# Designing a minibinder against a bacterial globin

The target was a bacterial globin, a member of a family of helical, heme-binding proteins.

Target sequence: MQALDPFGSIYAKVGSEKPFFSLVEAFYALVEQDEILRPLYPEDLTPAKEHLALFLIQRSGGRNTYSLERGHPRMRARHMPFKIGQKERDAWVKNMNQAIGETPEFTPHKEVMQDFFSEFATFMINQPH

Its site combined hydrophobic helix residues, including F55, F116, F120, F123 and M124, with charged ones such as R59, R70, D115 and E119. Loops and both ends of the chain bordered it.

The starting binder was a helical protein of 77 residues: MEEWYERIVEEFERRLKRKVEEVKRRGRFTMEDARRFLEEFIEEVKRRLSEEEKEEYLPYLVFELAFIAFMYYRRNR

Modelled complex:
């Protein structure tokens, strides 16, 4: 049996979905202003916000809406570029850390969340596409 | 969800579990191990998909498989 990741317990500790949507709104507000990240995303950020919020909810221990809905996005699919280098990774992490700091419900979980996102962003450097 | 998409994800996870067990017998399953496994698997899948399937689904598939590989790394580091 594999050890559980502490990120997977955050949903239960926060207790609702609303903070995840708040986090994602704050994050993408920062992306809007970020010269490094903005070009990586489509003009309309609404799908990116919804997808990221659902993803984080599921992966932190919430309901599996992200998994259920990914079976139906194919007709409206937009490419999400995962070809990033160190510069993009650092910008992503900086903005996510700021968004976490702006979302009070996540203050008790800041270290767990920052560790998870930092490694995830590093893992995504130069992924296949 | 398309049946072939689900089968690819299931195949990926089955093979990844075996790879993790194999590598852990000789050392630790590292982030680079997870990246290499993902890269090799995605290249295999690209040969099986039409240009339309790649354009429509590959970015989502890559993201999902990458996350699975990342979680196996996190759980086995």
């Amino acid at each position: 049996m594999q050890a559980l990741d502490p990120f997977g317990s955050i949903y239960a500790k926060v207790g609702s979905e609303k903070p995840f949507f708040s986090l994602v709104e704050a994050f993408y507000a920062l992306v809007e202003q970020d010269e490094i990240l903005r070009p990586l995303y489509p003009e309309d950020l609404t799908p990116a916000k919804e997808h990221l919020a659902l993803f984080l909810i599921q992966r932190s221990g919430g309901r599996n809406t992200y998994s259920l809905e990914r079976g139906h996005p194919r007709m409206r699919a937009r490419h999400m570029p995962f070809k990033i280098g160190q510069k993009e990774r650092d910008a992503w992490v900086k903005n996510m850390n700021q968004a976490i700091g702006e979302t009070p419900e996540f203050t008790p979980h800041k270290e767990v969340m920052q560790d998870f996102f930092s490694e995830f962003a590093t893992f995504m450097i130069n992924q296949p596409h | 969800m398309e049946e072939w998409y689900e089968r690819i994800v299931e195949e990926f996870e089955r093979r990844l579990k075996r790879k993790v067990e194999e590598v852990k017998r000789r050392g630790r399953f590292t982030m680079e191990d997870a990246r290499r496994f993902l890269e090799e698997f995605i290249e295999e899948v690209k040969r099986r998909l039409s240009e339309e399937e790649k354009e429509e689904y590959l970015p989502y598939l890559v993201f999902e498989l990458a996350f699975i590989a990342f979680m196996y790394y996190r759980r086995n580091r």

Its second helix lay against target F123 and the C-terminal tail, while its third ran across the phenylalanines. Every structure and outcome here came from computation, with nothing measured. Each design was built on and compared with the best so far, the incumbent. Swaps always refer to the binder.

1. R35V/P59A/F70Q/R74H came out far behind the starting design in the prediction. Binder Q70 formed hydrogen bonds but put a polar amide among target F116, F120 and F123. H74 lacked the arginine's salt bridges to target D5, D115 and E119, V35 lost a hydrogen bond to target T122, and A59 moved from target H79 to F82. No single swap could be blamed.

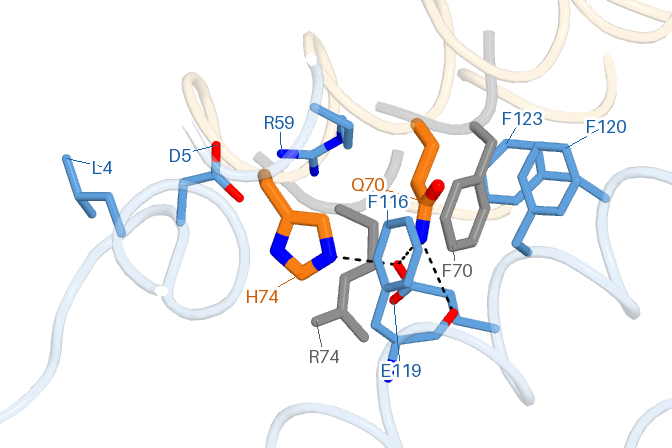
F70Q and R74H near target D5, F116, E119, F120 and F123, with old side chains in gray, new ones in orange and target residues in blue. Here and below, any dashes link polar atoms that lie close in one sampled model; the text counts only contacts that most of the models share.

2. R35K/E64M/F67R/F70W was predicted to diminish binding greatly, and the binder could not be placed reliably. In the third helix, F67 had lain against target F55, R59, F116 and F120. A positive charge probably suited that spot poorly, though the swaps also removed the acid paired with target R70 and enlarged binder residue 70.

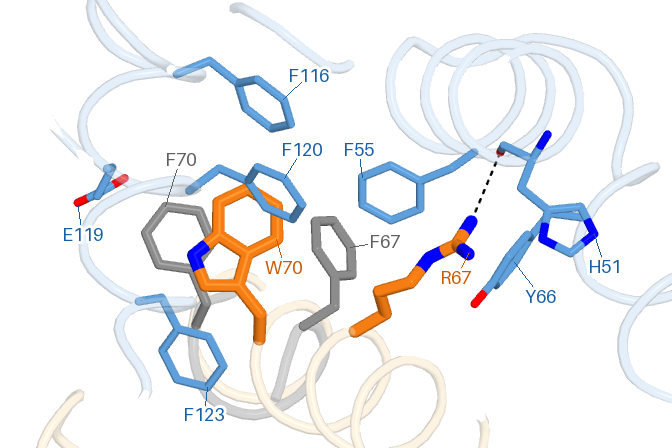
F70W and F67R with target F55, F116, F120 and F123.

3. R35I left predicted affinity about unchanged. In the second helix, isoleucine gave up the hydrogen bond to the backbone of target T122, but still touched F123 and also reached N126. That bond therefore seemed dispensable here.

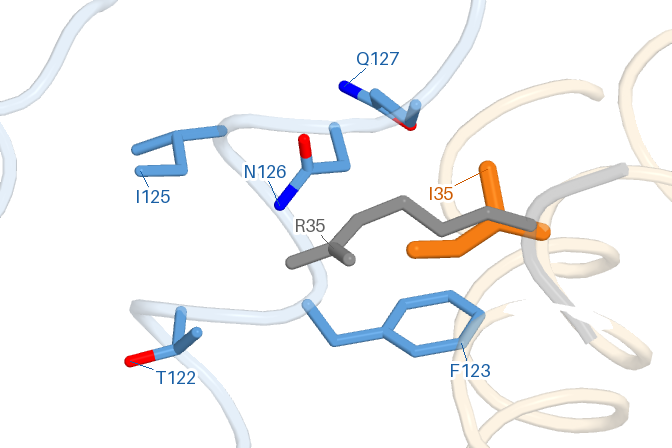
R35I beside target T122, F123 and N126.

4. With V62Y/F67D/A69W/R74M, predicted affinity fell sharply, and no trustworthy pose emerged. Aspartate replaced a ring that had nestled among target phenylalanines, where shedding water would be costly for a charge. Meanwhile, binder positions 62 and 69 became bulky and position 74 lost its charge, so several causes were plausible.

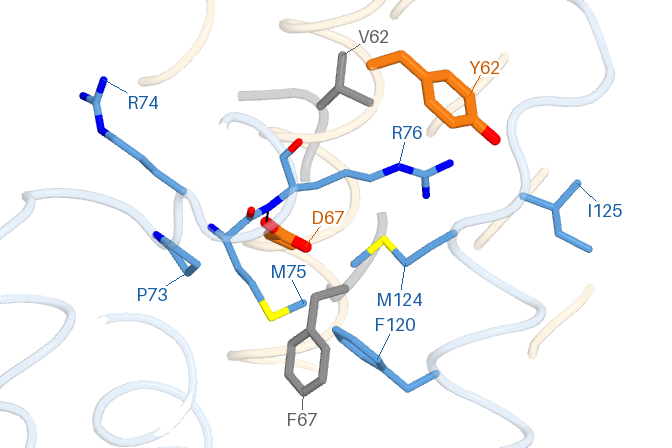
F67D and V62Y with target M75, R76, F120 and M124.

5. I42W/E56D/F63I/A66S scored about level with the incumbent. Binder W42 kept the contact with target P128 and hydrogen-bonded to the H129 backbone, while S66 bonded to target Q127. I63 left target F55 and F120 for F82, and residue 56 stayed off the target. New polar contacts may have offset lost packing.

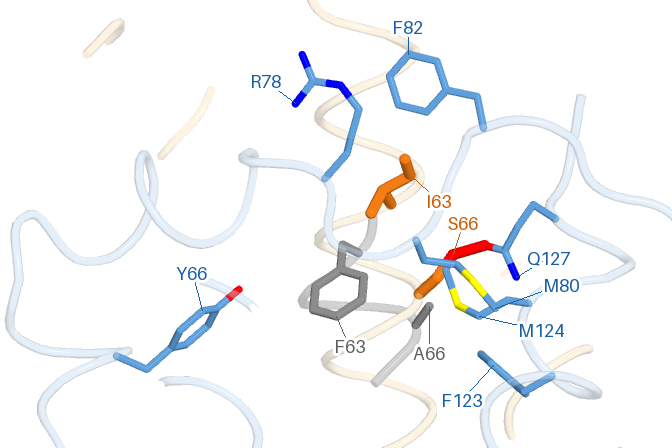
F63I and A66S near target F82, F123, M124 and Q127.

6. F70K was predicted to bind far more weakly, with no dependable pose. The phenylalanine had rested on target F116, E119, F120 and F123. Although lysine could in principle pair with that glutamate, the result suggested that the surrounding rings called for a nonpolar partner.

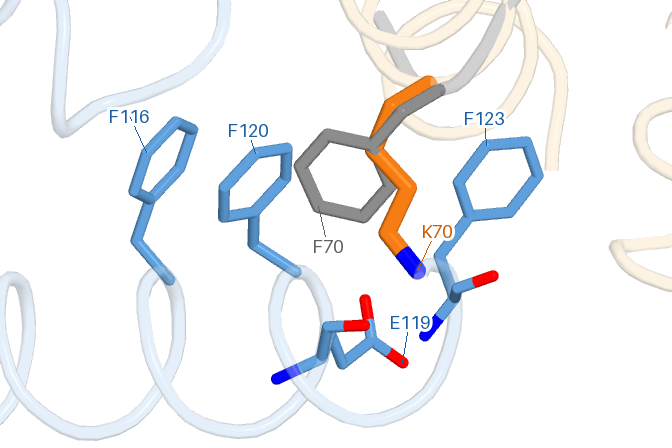
F70K, overlaid on the earlier design's pose, with target F116, E119, F120 and F123.

7. R75L made little difference to predicted binding. Near the end of the third helix, arginine had only grazed target Q2 and A3, whereas leucine settled against L4 and D5. Extra contact at this edge brought no evident benefit.

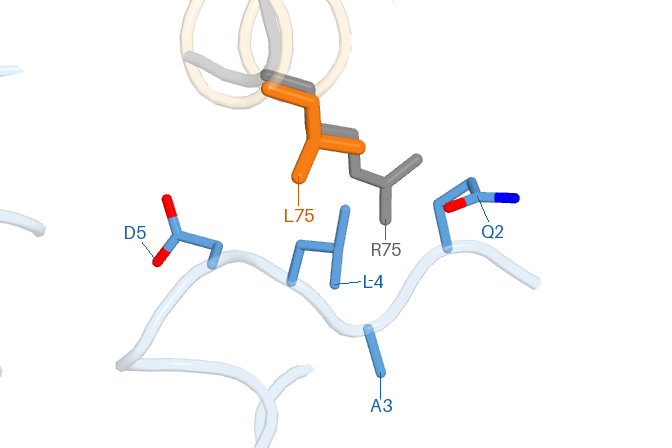
R75L beside target Q2, A3, L4 and D5.

8. A69Q scored below the incumbent. Binder A69 had just brushed target F123. Glutamine made fuller contact, but the hydrogen bond from binder Y73 to target E119 disappeared, as did the contact between binder E39 and target P128. The longer side chain may have disturbed how the helices sat.

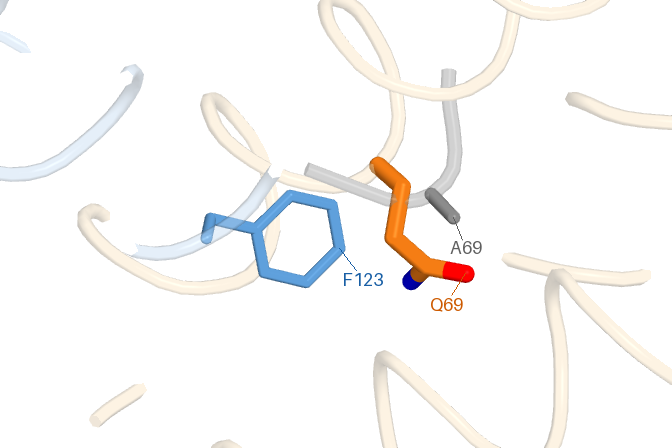
A69Q next to target F123.

9. R35Q/E56W/F63W/R75D came out roughly even in the prediction. Binder W63 exchanged target F55 for M80 and M124 while keeping F120, and Q35 hydrogen-bonded to the target F123 backbone. W56 found no steady partner, and D75 brought a like charge near target D5. Position 63 could evidently accommodate a larger ring in this combination.

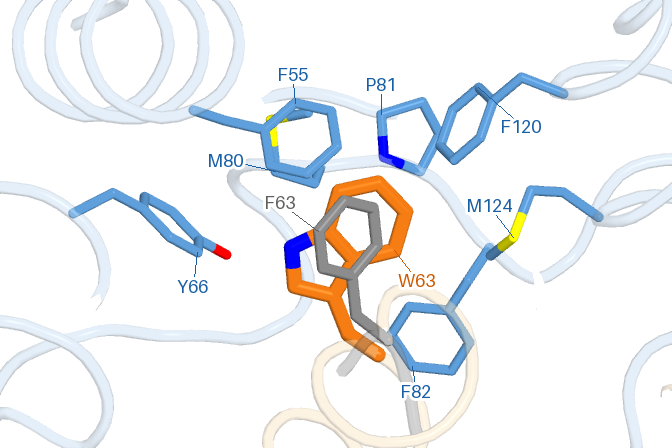
F63W among target F55, M80, F120 and M124.

10. M31N/F63I/N76T/R77T fell far behind in the prediction, and the pose shifted. Binder I63 scarcely reached target F120 and M124, N31 set a polar group against target F123, and T77 lost the salt bridge to target E119. Residue 76 remained uninvolved. Because F63I had been tolerated in design 5, the accompanying swaps probably mattered.

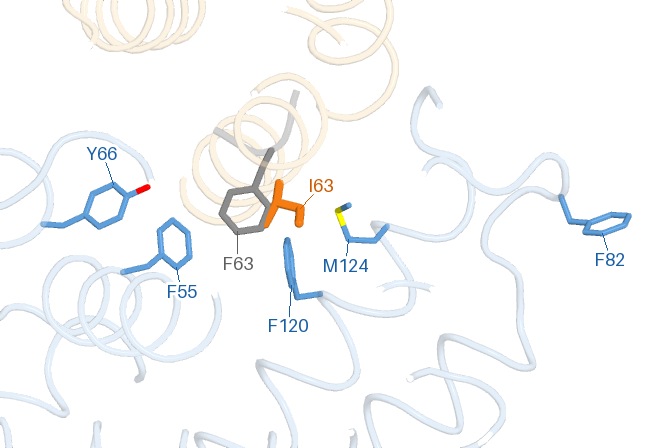
F63I with target F55, F120 and M124.

11. Predicted affinity held about steady with P59F/A66N/F70L/Y72R. In a shifted pose, binder F59 met target H51, A77 and M80, N66 hydrogen-bonded to the target F123 backbone, and R72 had no lasting partner. L70 kept the same neighbors as the phenylalanine, suggesting that this position could do without a ring if it stayed hydrophobic.

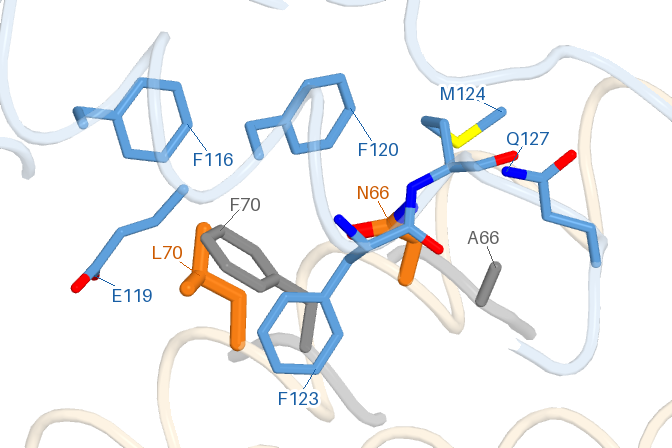
F70L and A66N against target F116, F120, F123 and M124.

12. F70E scored far below the incumbent. The glutamate formed a salt bridge with target R59, but binder F67 lost target F116 and F120, and binder M71 also lost F116. Binder R74 ended up near the like charge of target R59. The new ion pair apparently could not repay the disrupted hydrophobic packing.

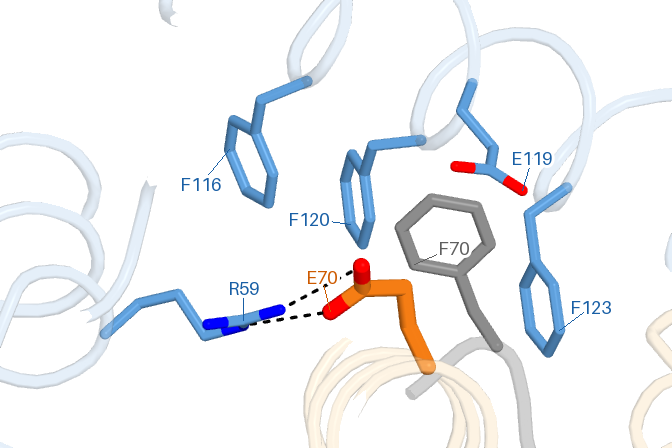
F70E with target R59, F116, F120 and F123.

13. E56R/F63L/E64Q/M71R was predicted to bind much more weakly. Binder L63 kept target F55 but lost F120, Q64 gave up the salt bridge to target R70, and R71 lost the methionine's packing on target F116. R56 only skimmed a target loop. Contacts thinned along the third helix, with no one swap isolated as the cause.

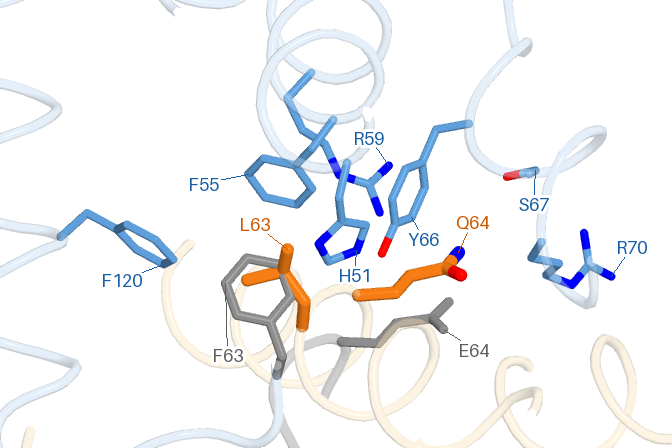
F63L and E64Q near target F55, R59, R70 and F120.

14. L38H was predicted to boost binding and became the incumbent. Leucine in the second helix had leaned on target F123, whereas histidine hydrogen-bonded to Q127 and packed against P128. A ring with polar nitrogens plausibly suited this border between the hydrophobic patch and the tail. The gain came despite binder F63 losing target F120 and binder E64 losing its salt bridge to target R70.

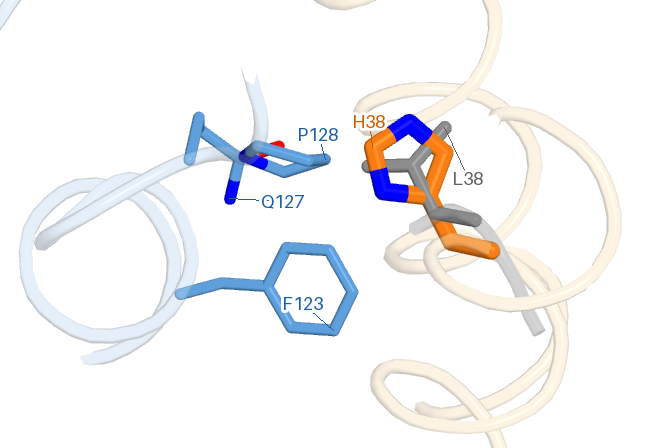
L38H beside target F123, Q127 and P128.

15. Adding A34P to the L38H incumbent lowered predicted affinity. Proline touched target F123 just as alanine had, while distant binder contacts moved from target H72 and P73 to R76. The local contacts did not explain the decline, though proline lacks a backbone NH and may have strained the second helix.

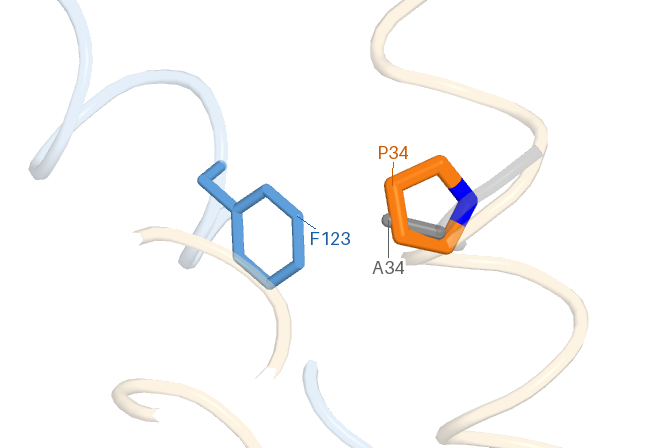
A34P next to target F123.

16. A69V came out behind in the prediction. Like alanine, valine touched target F123, but binder contacts with target H72 and P73 were lost, even as binder E64 regained its salt bridge. With both glutamine and valine unfavorable at position 69, limited room seemed a likelier explanation than polarity.

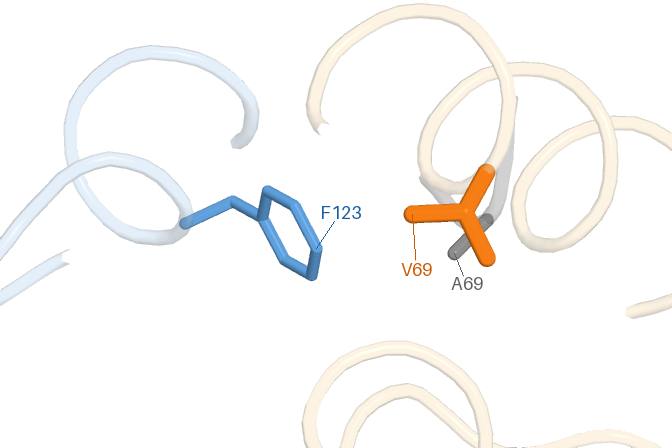
A69V against target F123.

17. With A66G/F70V/R74V/R75A, predicted affinity rose, and all four swaps joined L38H in the incumbent. Binder V70 retained target F116, E119, F120 and F123. V74 gave up the arginine's salt bridges but packed on target F116 and E119, while G66 and A75 made only glancing contact. The pose shifted, and binder H38 now reached target F123. Smaller side chains may have let the helix seat better, but the credit belonged to the set.

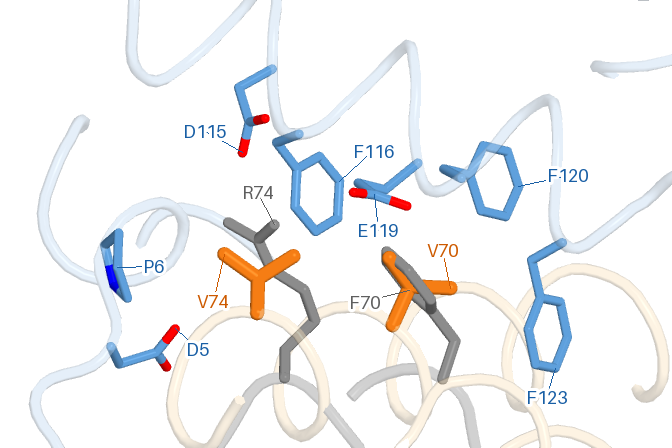
F70V and R74V with target D5, F116, E119, F120 and F123.

18. E64Y scored below the new incumbent. Binder E64 had formed salt bridges with target R59 and R70. Tyrosine instead packed on target F55, R59 and Y66 and hydrogen-bonded to Q58 and S67, while binder Y60 lost backbone bonds to target R76 and A77. In this pose, the arginines appeared to prefer an acidic partner.

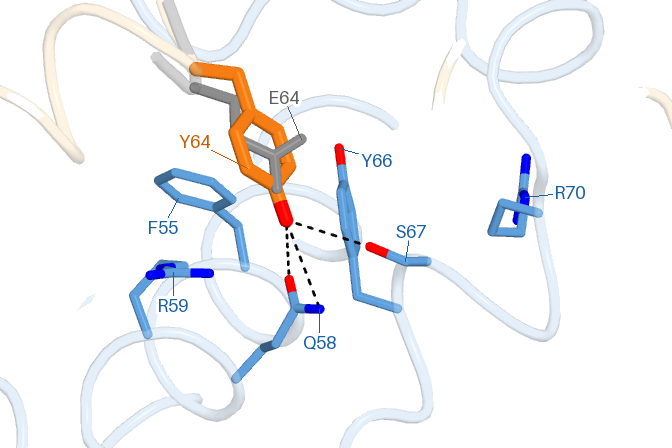
E64Y among target F55, R59, Y66, S67 and R70.

19. E6D/Y57H/E64Q/V70Y was predicted to diminish binding severely. Binder D6 gained a salt bridge to target R70, but Q64 could not keep the glutamate's ion pairs, and H57 made no steady contact. Y70 touched the same target residues as valine with more bulk and a hydroxyl. Lost charge pairing and crowding were both possible causes.

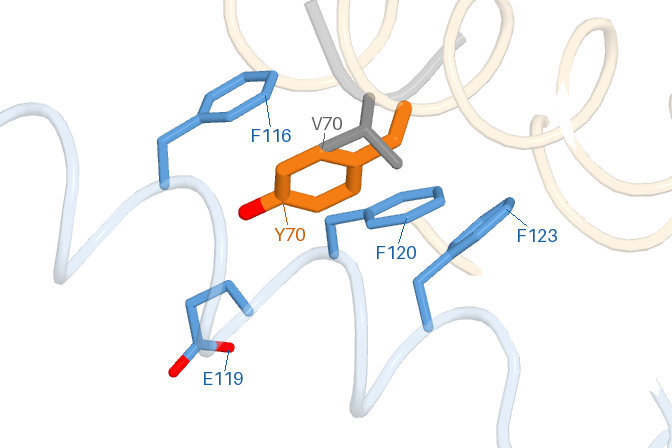
V70Y with target F116, E119, F120 and F123.

The best design overall was design 17, carrying L38H/A66G/F70V/R74V/R75A. It scored far above the start in the prediction and had a confidently modelled interface.

Final sequence: MEEWYERIVEEFERRLKRKVEEVKRRGRFTMEDARRFHEEFIEEVKRRLSEEEKEEYLPYLVFELGFIAVMYYVANR

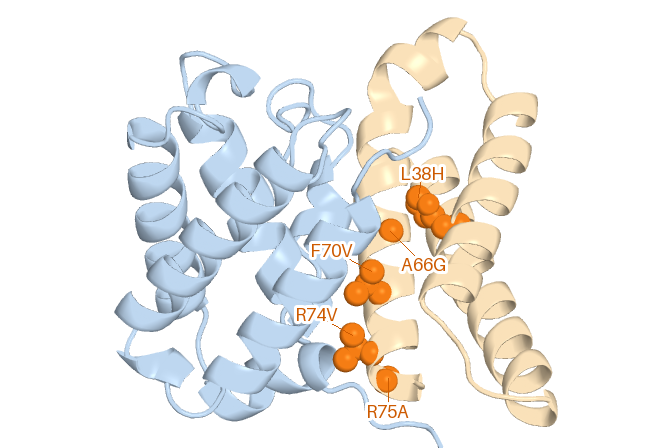
The final complex, with the target in pale blue, the binder in pale orange and side chains that differ from the start as orange spheres.

The predictions favored a hydrophobic third helix laid across the target's phenylalanines. Binder F67 sat at the center, meeting target F7, F55, L56, F116, F117 and F120, supported by F63, V70, M71 and V74. Position 70 did best with a nonpolar side chain, and position 69 with alanine. Glycine at 66 and valine at 70 and 74 were favored as part of a combination.

Around that core, the predictions favored matched polar partners: histidine at binder position 38 for target Q127, and glutamate at 64 for target R59 and R70 in the final pose. Binder Y60 and E56 also engaged the target loop around R76, and binder R77 paired with target D115 and E119, though none was tested alone. Binder positions 35 and 75 tolerated hydrophobic replacements.

The choices to avoid were charge at binder position 70 and probably 67, larger residues at 69, proline at 34, and loss of the acid at 64. An added salt bridge or hydrogen bond was not enough when it came at the expense of the hydrophobic core.